Designing a nanobody against a bacterial L,D-TPase catalytic domain-containing protein

The target, a bacterial L,D-TPase catalytic domain-containing protein: MWTRTRQTALPALLFAGLAACTADPYLEPLPRDDAGNAEASASQSAGQGTDQAEARKALLPRLADKVIVDKGRRQLHLVDDGQVFLTFKVALGSKPSGPKRAEGDGRTPEGSYVLDWRNPDSRFYRSIHISYPSPGDIRRARREGVDPGDNIMIHGLPADFEWMGRSHALTDWTEGCIAVTNEEMDLIWKSVPPGTPIEIRP

The starting nanobody, numbered sequentially along its chain: EVQLVESGGGLVQAGGSLRLFCAASGFTSDSLFTAWLRQAPGKRREWVALIFKNGILDYADSVKDRFTISRDNAKNTVSLQMNSLKPEDTAIYFCARLMRDLRILWGQGTQVTVSS

Backbone model:
């Protein structure tokens, strides 16, 4: 696939485009993100200021080797070597209990997936694709005669209600995506490279 | 097309009170929240109070304890009781409602002026 052929064409209904969760019409790989300046890291002594600036750039930001979403607690954790180093409150799909089984059911998936692609120019600020449906999800949906859905993302907030900040997560408003604030999305963006596994728990 | 209509604005002395109302023209039953925002002259629009579908409330720090948001589902209205008003509360007050399809409906605003 990838990017450029994408005009239309493509396998999947082209992104069903069903708005609520994320109708991102394309997945854009990261161009080298020089924002690499999520500044979690910045401790330096004066005598090493220049080296610290270089090291700070080289030590930025701590990278996750796994993402864990705890749906019951509405938390998303960035994990490195078994240690959680950032936690965010999230909003989930409007039917937050139980795994997603069908397009339009308002549920957030449960299980193990990969954060495989990301879109820097999303209607929801930025988004990172979760590899739902898995082959198992697809087989189950076929047995049940339903469309499993697609386009499940971790994403920020649209500009029109960025002003809500963290209050957005006082309700589960997505159609199955996992939403954070735009500031939190920036931290996730810098810490979660494509290919990072994600586990979405009940 | 559903529109929101604000009412209840006006001129009031500092220390006074006003109640604003936000009513939907037309039918709208599937909203995620209703909010009050305000825009003072020369400033950005800022949120003031929120009421979510599930009844959770939230307020900006600058109005906490002075303003109370409430909802009447039978009349499909949301109100904002504003007590102990200050000149700094002078602004155009807007209501906004986030729909489940993520469209935001905006009212046209009502002026509140607090004189010292």
């Amino acid at each position: 696939m990838w990017t450029r052929t994408r005009q239309t064409a493509l396998p999947a209904l082209l992104f069903a485009g069903l708005a609520a969760c994320t109708a991102d019409p394309y997945l854009e790989p990261l161009p080298r993100d020089d924002a690499g300046n999520a500044e979690a890291s910045a401790s330096q002594s004066a005598g090493q200021g220049t080296d610290q600036a270089e090291a700070r750039k080289a030590l930025l930001p701590r990278l996750a080797d796994k993402v864990i979403v705890d749906k019951g607690r509405r938390q998303l954790h960035l994990v490195d070597d078994g240690q959680v180093f950032l936690t965010f409150k999230v909003a989930l799909g409007s039917k937050p209990s139980g795994p997603k089984r069908a397009e339009g059911d308002g549920r957030t998936p449960e299980g193990s997936y990969v954060l495989d692609w990301r879109n820097p120019d999303s209607r929801f600020y930025r988004s990172i694709h979760i590899s739902y449906p898995s082959p198992g999800d697809i087989r189950r949906a076929r047995r049940e005669g339903v469309d499993p859905g697609d386009n499940i993302m971790i994403h920020g907030l649209p500009a029109d209600f960025e002003w809500m900040g963290r209050s957005h997560a006082l309700t589960d408003w997505t159609e199955g995506c996992i939403a954070v604030t735009n500031e939190e999305m920036d931290l996730i963006w810098k810490s979660v490279p494509p290919g990072t596994p994600i586990e979405i728990r009940p | 097309e559903v529109q929101l209509v604000e009412s209840g604005g006006g001129l009031v002395q500092a220390g006074g009170s006003l109640r604003l109302f936000c009513a939907a023209s037309g039918f709208t039953s599937d909203s995620l929240f209703t909010a009050w925002l305000r825009q003072a002259p020369g400033k950005r629009r800022e949120w003031v109070a929120l009421i979510f579908k599930n009844g959770i409330l939230d307020y900006a720090d600058s109005v906490k304890d002075r303003f109370t948001i409430s909802r009447d589902n039978a009349k499909n209205t949301v109100s904002l009781q504003m007590n102990s008003l200050k000149p700094e509360d002078t602004a155009i007050y807007f209501c906004a409602r986030l729909m489940r399809d993520l469209r935001i409906l905006w009212g046209q605003g009502t002026q509140v002026t607090v004189s010292s």

All structures and binding effects described here are predicted by computation and have not been measured in a laboratory.

Trial 1. What does A35F, in the binder's CDR1, do to binding?

Prediction: The variant is predicted to bind worse. Phenylalanine puts a bulky ring in place of a methyl group, but neither version has a reliable placement on the target, so contacts cannot explain the loss. A35 stays.

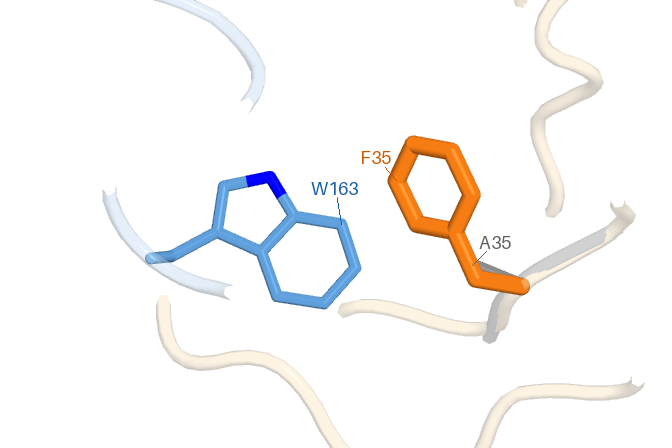
A35F near target W163, with the old binder laid onto the new pose, the old side chain in gray, the new one in orange and the target in blue. In every panel, a dashed line is a polar contact in that particular model; the text goes by what most predictions agree on, which may be fewer bonds.

Trial 2. How does the binder fare with L50I in CDR2?

Prediction: The predicted effect is negative. Isoleucine is as large as leucine but branches closer to the backbone. Both complexes are too uncertain to show why that matters, and the starting design remains the parent sequence.

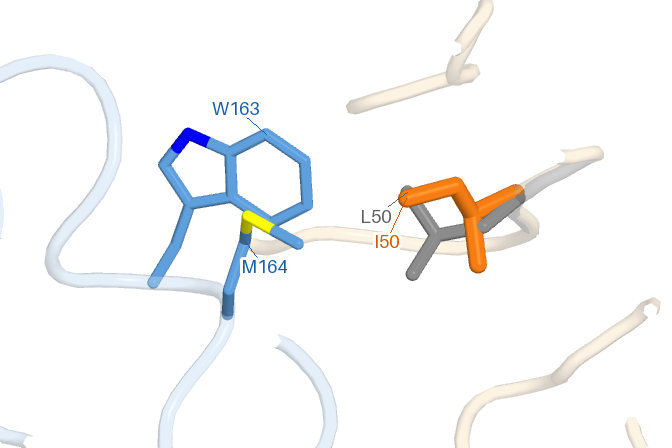
L50I near target W163 and M164, with the old binder laid onto the new pose.

Trial 3. What follows from I56V, also in CDR2?

Prediction: This variant is predicted to bind far better. Where the parent sequence had no dependable binding position, the complex now takes shape, with V56 resting against T171 in a target loop. Valine is one carbon smaller and may fit more easily beside the threonine, though there are no earlier contacts to compare. I56V is carried forward.

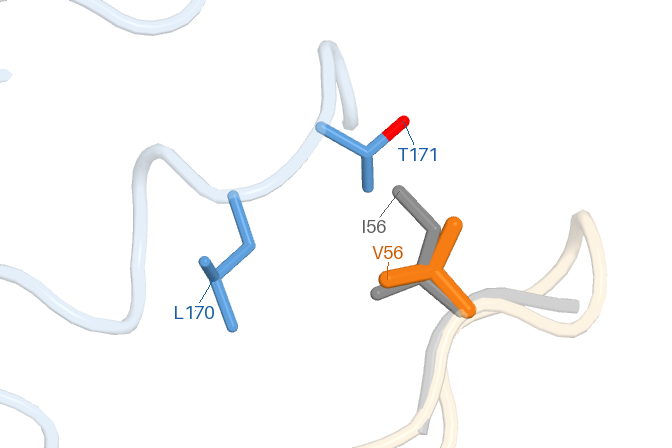
I56V near target L170 and T171, with the old binder laid onto the new pose.

Trial 4. What is the effect of L102D in CDR3?

Prediction: By the model, the variant is more likely to bind. Both leucine and aspartate lie against target F124, so that contact does not explain the gain. A partly exposed site could favor a short polar side chain over a hydrophobic one. L102D joins the parent sequence.

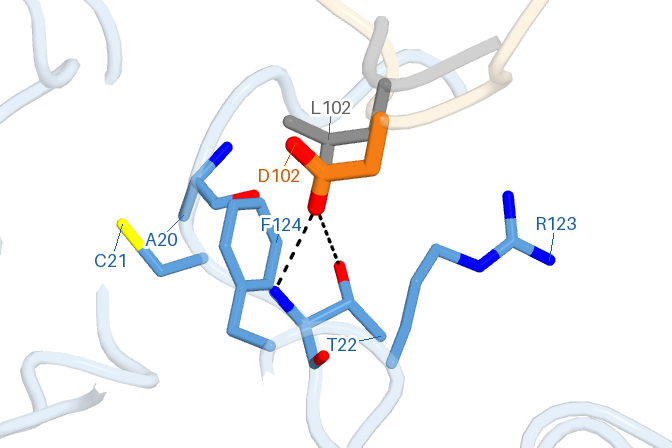
L102D with target residues including R123 and F124.

Trial 5. Does L57T, in CDR2, change the outlook?

Prediction: The replacement outperforms the parent sequence in silico. Old and new side chains only graze target L170. Threonine may be better suited to a position with so little to bury itself against, and its branched shape generally suits extended backbone. L57T is kept.

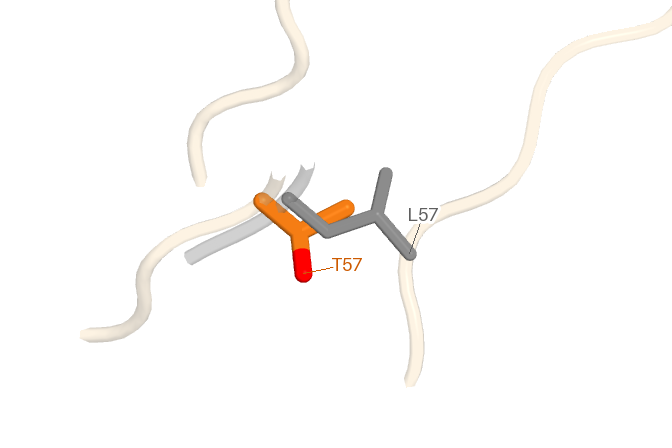
L57T, with no target residue near enough to be drawn.

Trial 6. What happens with L32K in CDR1?

Prediction: The predicted effect is positive. Leucine sits against target W173, and so does lysine. Its long carbon chain can cover an aromatic ring while the charged tip stays in water, which may be the advantage, although the contact partner is unchanged. L32K enters the parent sequence.

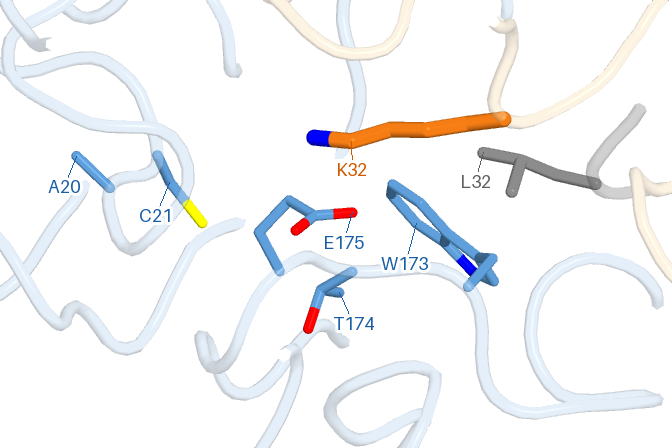
L32K with target residues including W173, T174 and E175.

Trial 7. How does D102N, in CDR3, compare with the parent sequence?

Prediction: It is predicted to bind about as well. Like aspartate in the current parent sequence, asparagine contacts target F124 and makes a backbone hydrogen bond with target R123. The two side chains are similar in size and shape, which suggests that the negative charge is not essential. D102 is retained.

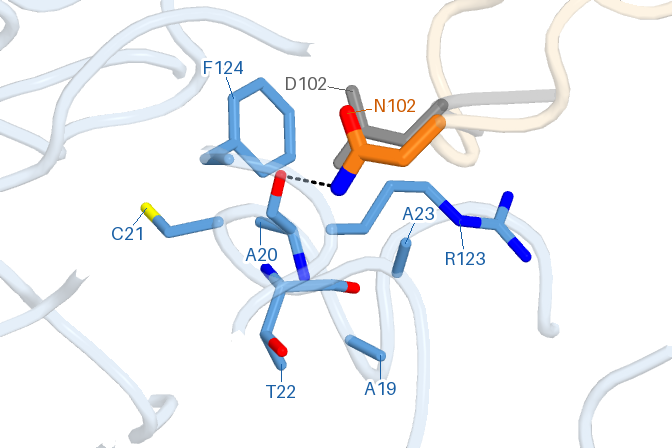
D102N with target residues including R123 and F124.

Trial 8. What about D102W at the same position?

Prediction: The variant is much less likely to bind, by the model. Tryptophan spreads across target R123, F124, W173 and E175, but the backbone hydrogen bond with R123 disappears. Binder K32 gains a hydrogen bond to the W173 backbone and a salt bridge with E175, and binder F52 reaches target L170. Meanwhile, binder N54 and V56 stop nestling against target T171, and binder L98 leaves F124. The large ring seems to shift the interface at a cost that the new contacts do not repay. D102 stays.

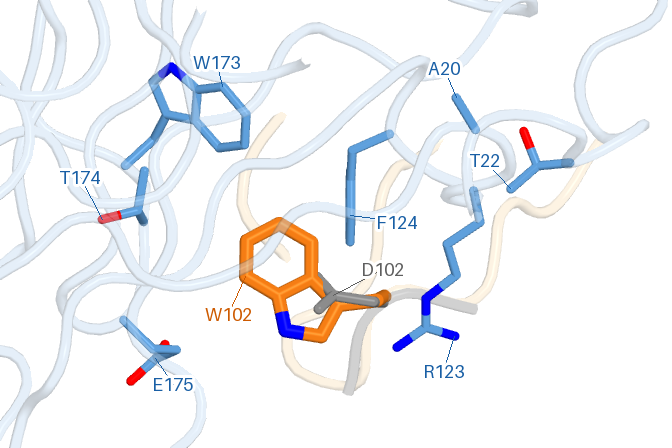
D102W with target residues including R123, F124, W173 and E175.

Trial 9. How does the design respond to F52Y in CDR2?

Prediction: It underperforms in silico. F52 lies among target M164, H168, T171 and W173. Tyrosine gives up the close fit against H168, keeps the others, and hydrogen bonds to the backbone of S167 and H168 in the target helix. Binder V56 picks up target L170, but binder N54 loses its snug contact with T171, and binder D58 its hydrogen bond to S167. Making room for the hydroxyl probably disturbs these neighbors, so F52 remains.

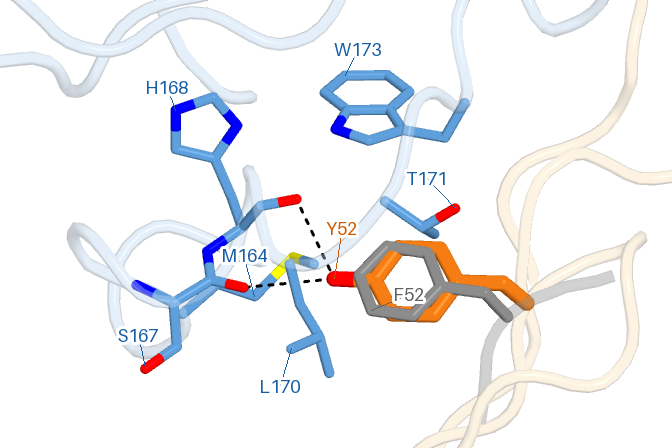
F52Y with target M164, S167, H168, L170, T171 and W173.

Trial 10. What does F33Y do in CDR1?

Prediction: The variant is predicted to bind far worse. Both rings contact target F161, M164 and W173, so no lost partner accounts for the drop. These surroundings are largely nonpolar, and the hydroxyl gains no hydrogen bond to the target. A plausible cause is the cost of crowding it in and stripping away its water. F33 is retained.

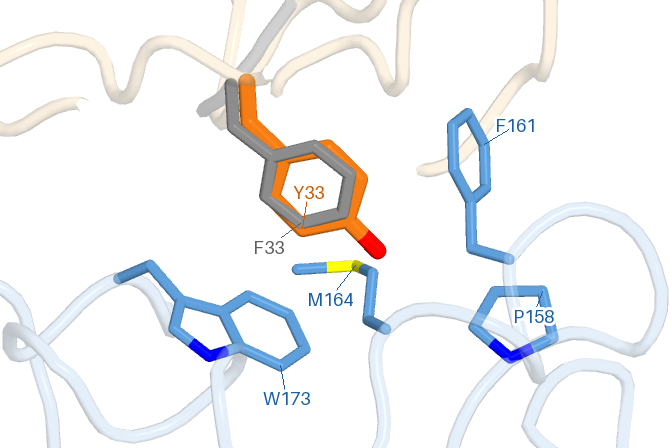
F33Y with target P158, F161, M164 and W173.

Trial 11. What is the outcome of A96Y, at the base of CDR3?

Prediction: The predicted effect is strongly negative. Alanine fits against target F161, whereas with tyrosine the binder no longer has a reliable position on the target. There is probably room for little more than a methyl group here. The parent sequence keeps A96.

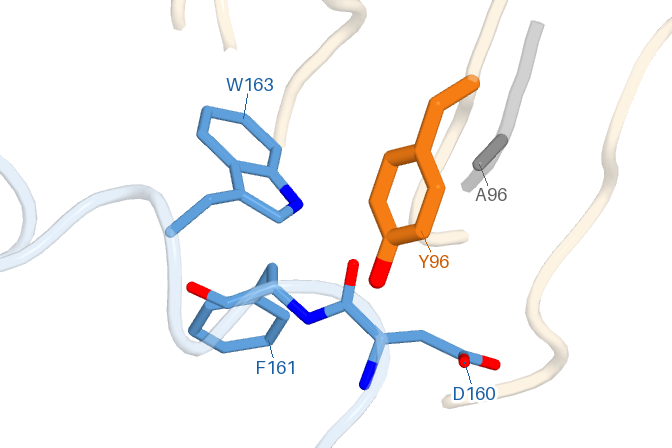
A96Y with target D160, F161 and W163.

Trial 12. What happens when D102L restores the original CDR3 residue?

Prediction: It underperforms the parent sequence by a wide margin in silico. Leucine still meets target F124 and also reaches T22 and A23, but lacks the backbone hydrogen bond with R123. Binder R100 loses its hydrogen bond to the backbone of target G104, while binder K32 bonds to the W173 backbone and pairs with E175. Taken with the aspartate, asparagine and tryptophan results, this suggests that a small polar residue best supports the loop's arrangement. D102 stays.

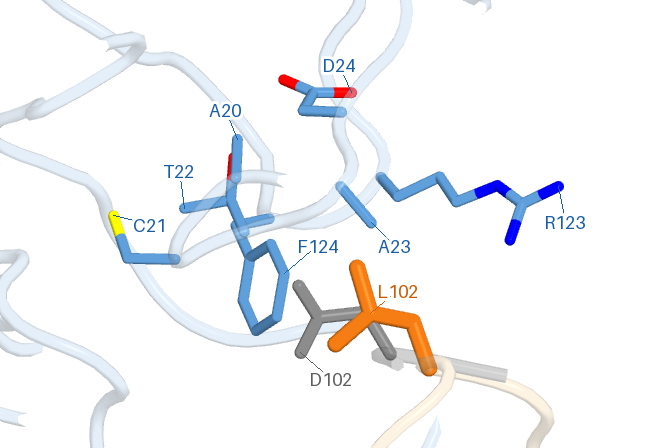
D102L with target residues including T22, A23, R123 and F124.

Trial 13. How does N54S, in CDR2, affect the design?

Prediction: The predicted effect is neutral. Asparagine and serine each touch target T171 and hydrogen bond to it, and with serine, binder V56 also contacts target L170. Either small polar side chain appears able to do the job. N54 is left in place.

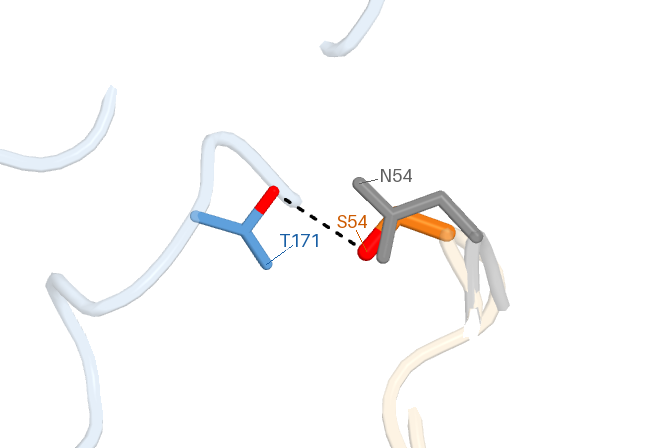
N54S with target T171.

Trial 14. What does L50I do in CDR2 of the current parent sequence?

Prediction: By the model, the variant is less likely to bind. Leucine rests on M164 in the target helix, and isoleucine touches both M164 and W163. The wider contact does not explain a loss. Since the replacement also hurt the starting design, branching next to the backbone may simply fit this site poorly. L50 remains.

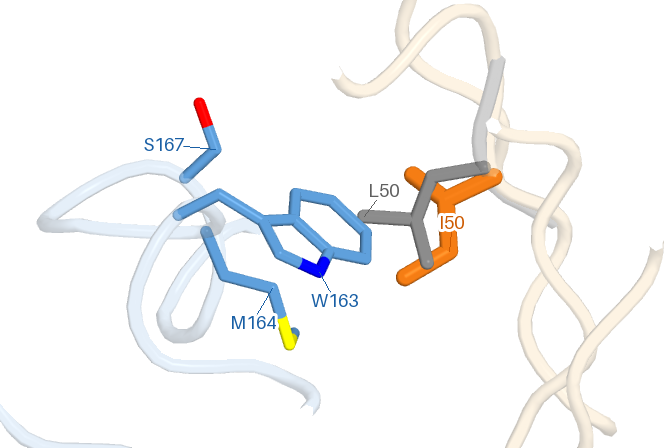
L50I with target W163, M164 and S167.

Trial 15. What comes of R100G in CDR3?

Prediction: The variant performs about the same in silico. Arginine lies along target E175, forms a salt bridge with it and hydrogen bonds to the backbone of target G104. Glycine merely brushes E175. Those interactions may be worth little overall, since water competes for exposed charges and holding a long side chain still has a cost. The parent sequence keeps R100.

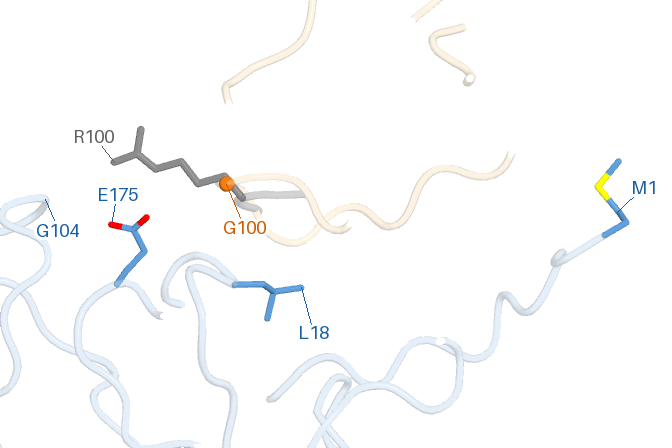
R100G with target residues including G104 and E175.

Trial 16. How does the neighboring CDR3 replacement D101W fare?

Prediction: It is predicted to bind much worse. Aspartate has no consistent contact with the target, and tryptophan only skims target R123 and E175. Binder K32 now leans on E175 and forms a salt bridge with it, while binder R100 no longer lies along it. Binder D102 also comes close to E175, bringing negative charges together. The loop appears to rearrange unfavorably, and D101 stays.

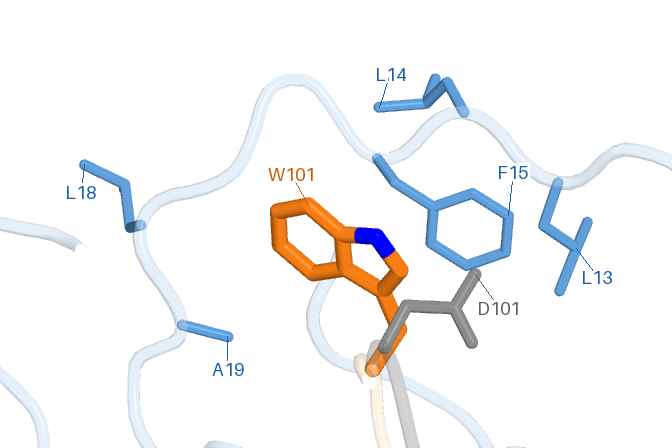
D101W with target L13, L14, F15, L18 and A19.

Trial 17. What is the effect of D101F at that position?

Prediction: The predicted effect is negative. Phenylalanine finds a contact with target G17 that aspartate lacked. However, binder R100 loses its hydrogen bond to target G104, and binder D102 its backbone bond with target R123. Again binder K32 settles against target E175 in a salt bridge, and D102 approaches that same acid. A disturbed loop could outweigh the new contact. D101 is retained.

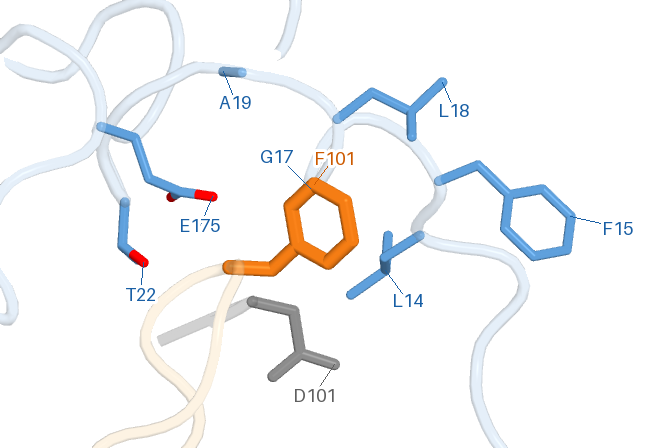
D101F with target residues including G17, L18 and E175.

Trial 18. And what does D101R do there?

Prediction: This variant underperforms in silico. Unlike aspartate, arginine makes a backbone hydrogen bond with target E175, but binder R100 loses its hold on both E175 and G104. Binder K32 once more contacts and pairs with E175, with binder D102 close to the like charge. Because aromatic and basic replacements share this pattern, D101 may help by keeping CDR3 in shape. The parent sequence is unchanged.

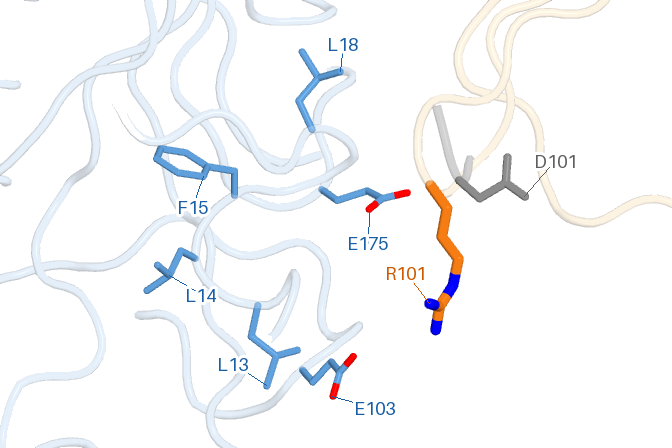
D101R with target residues including E103 and E175.

The best design overall carries L32K, I56V, L57T and L102D. It has a confidently modelled interface and is predicted to bind far better than the starting nanobody.

Its sequence: EVQLVESGGGLVQAGGSLRLFCAASGFTSDSKFTAWLRQAPGKRREWVALIFKNGVTDYADSVKDRFTISRDNAKNTVSLQMNSLKPEDTAIYFCARLMRDDRILWGQGTQVTVSS

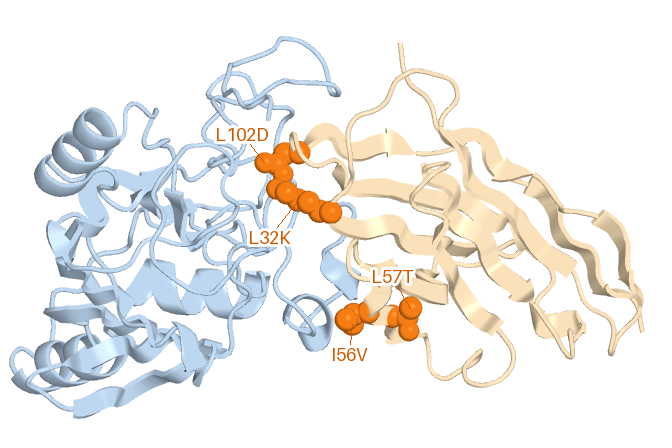
The whole final complex, with the target in pale blue, the binder in pale orange and the side chains that differ from the start as orange spheres.

What does this target want from a binder? The predictions favor a closely fitted nonpolar surface over target F161, W163, M164 and W173. Binder F33 and F52 supply rings that do better without a hydroxyl, L50 does better than isoleucine against M164, and A96 appears to need its small size beside F161. Binder A35, L37 and W47 meet W163, while L98 and I104 help cover F161 and W106 hydrogen bonds to D160. Of these, only position 35 was varied, and alanine was favored over phenylalanine before the pose was established.

Around that core, the predictions favor compact or polar side chains in the binder: valine at 56 and asparagine or serine at 54 beside target T171, threonine at 57, and aspartate or asparagine at 102 beside target R123 and F124. Lysine is favored over leucine at 32, against target W173. Aspartate is favored at 101 despite having no steady partner, whereas position 100 tolerates the loss of its arginine.

The replacements to avoid, by the model, are tyrosine at 33, 52 or 96, large side chains at 101, and hydrophobic ones at 102. Extra contacts are a poor guide on their own: the salt bridge between binder K32 and target E175 appears only in variants predicted to bind worse, each of which gives up contacts elsewhere.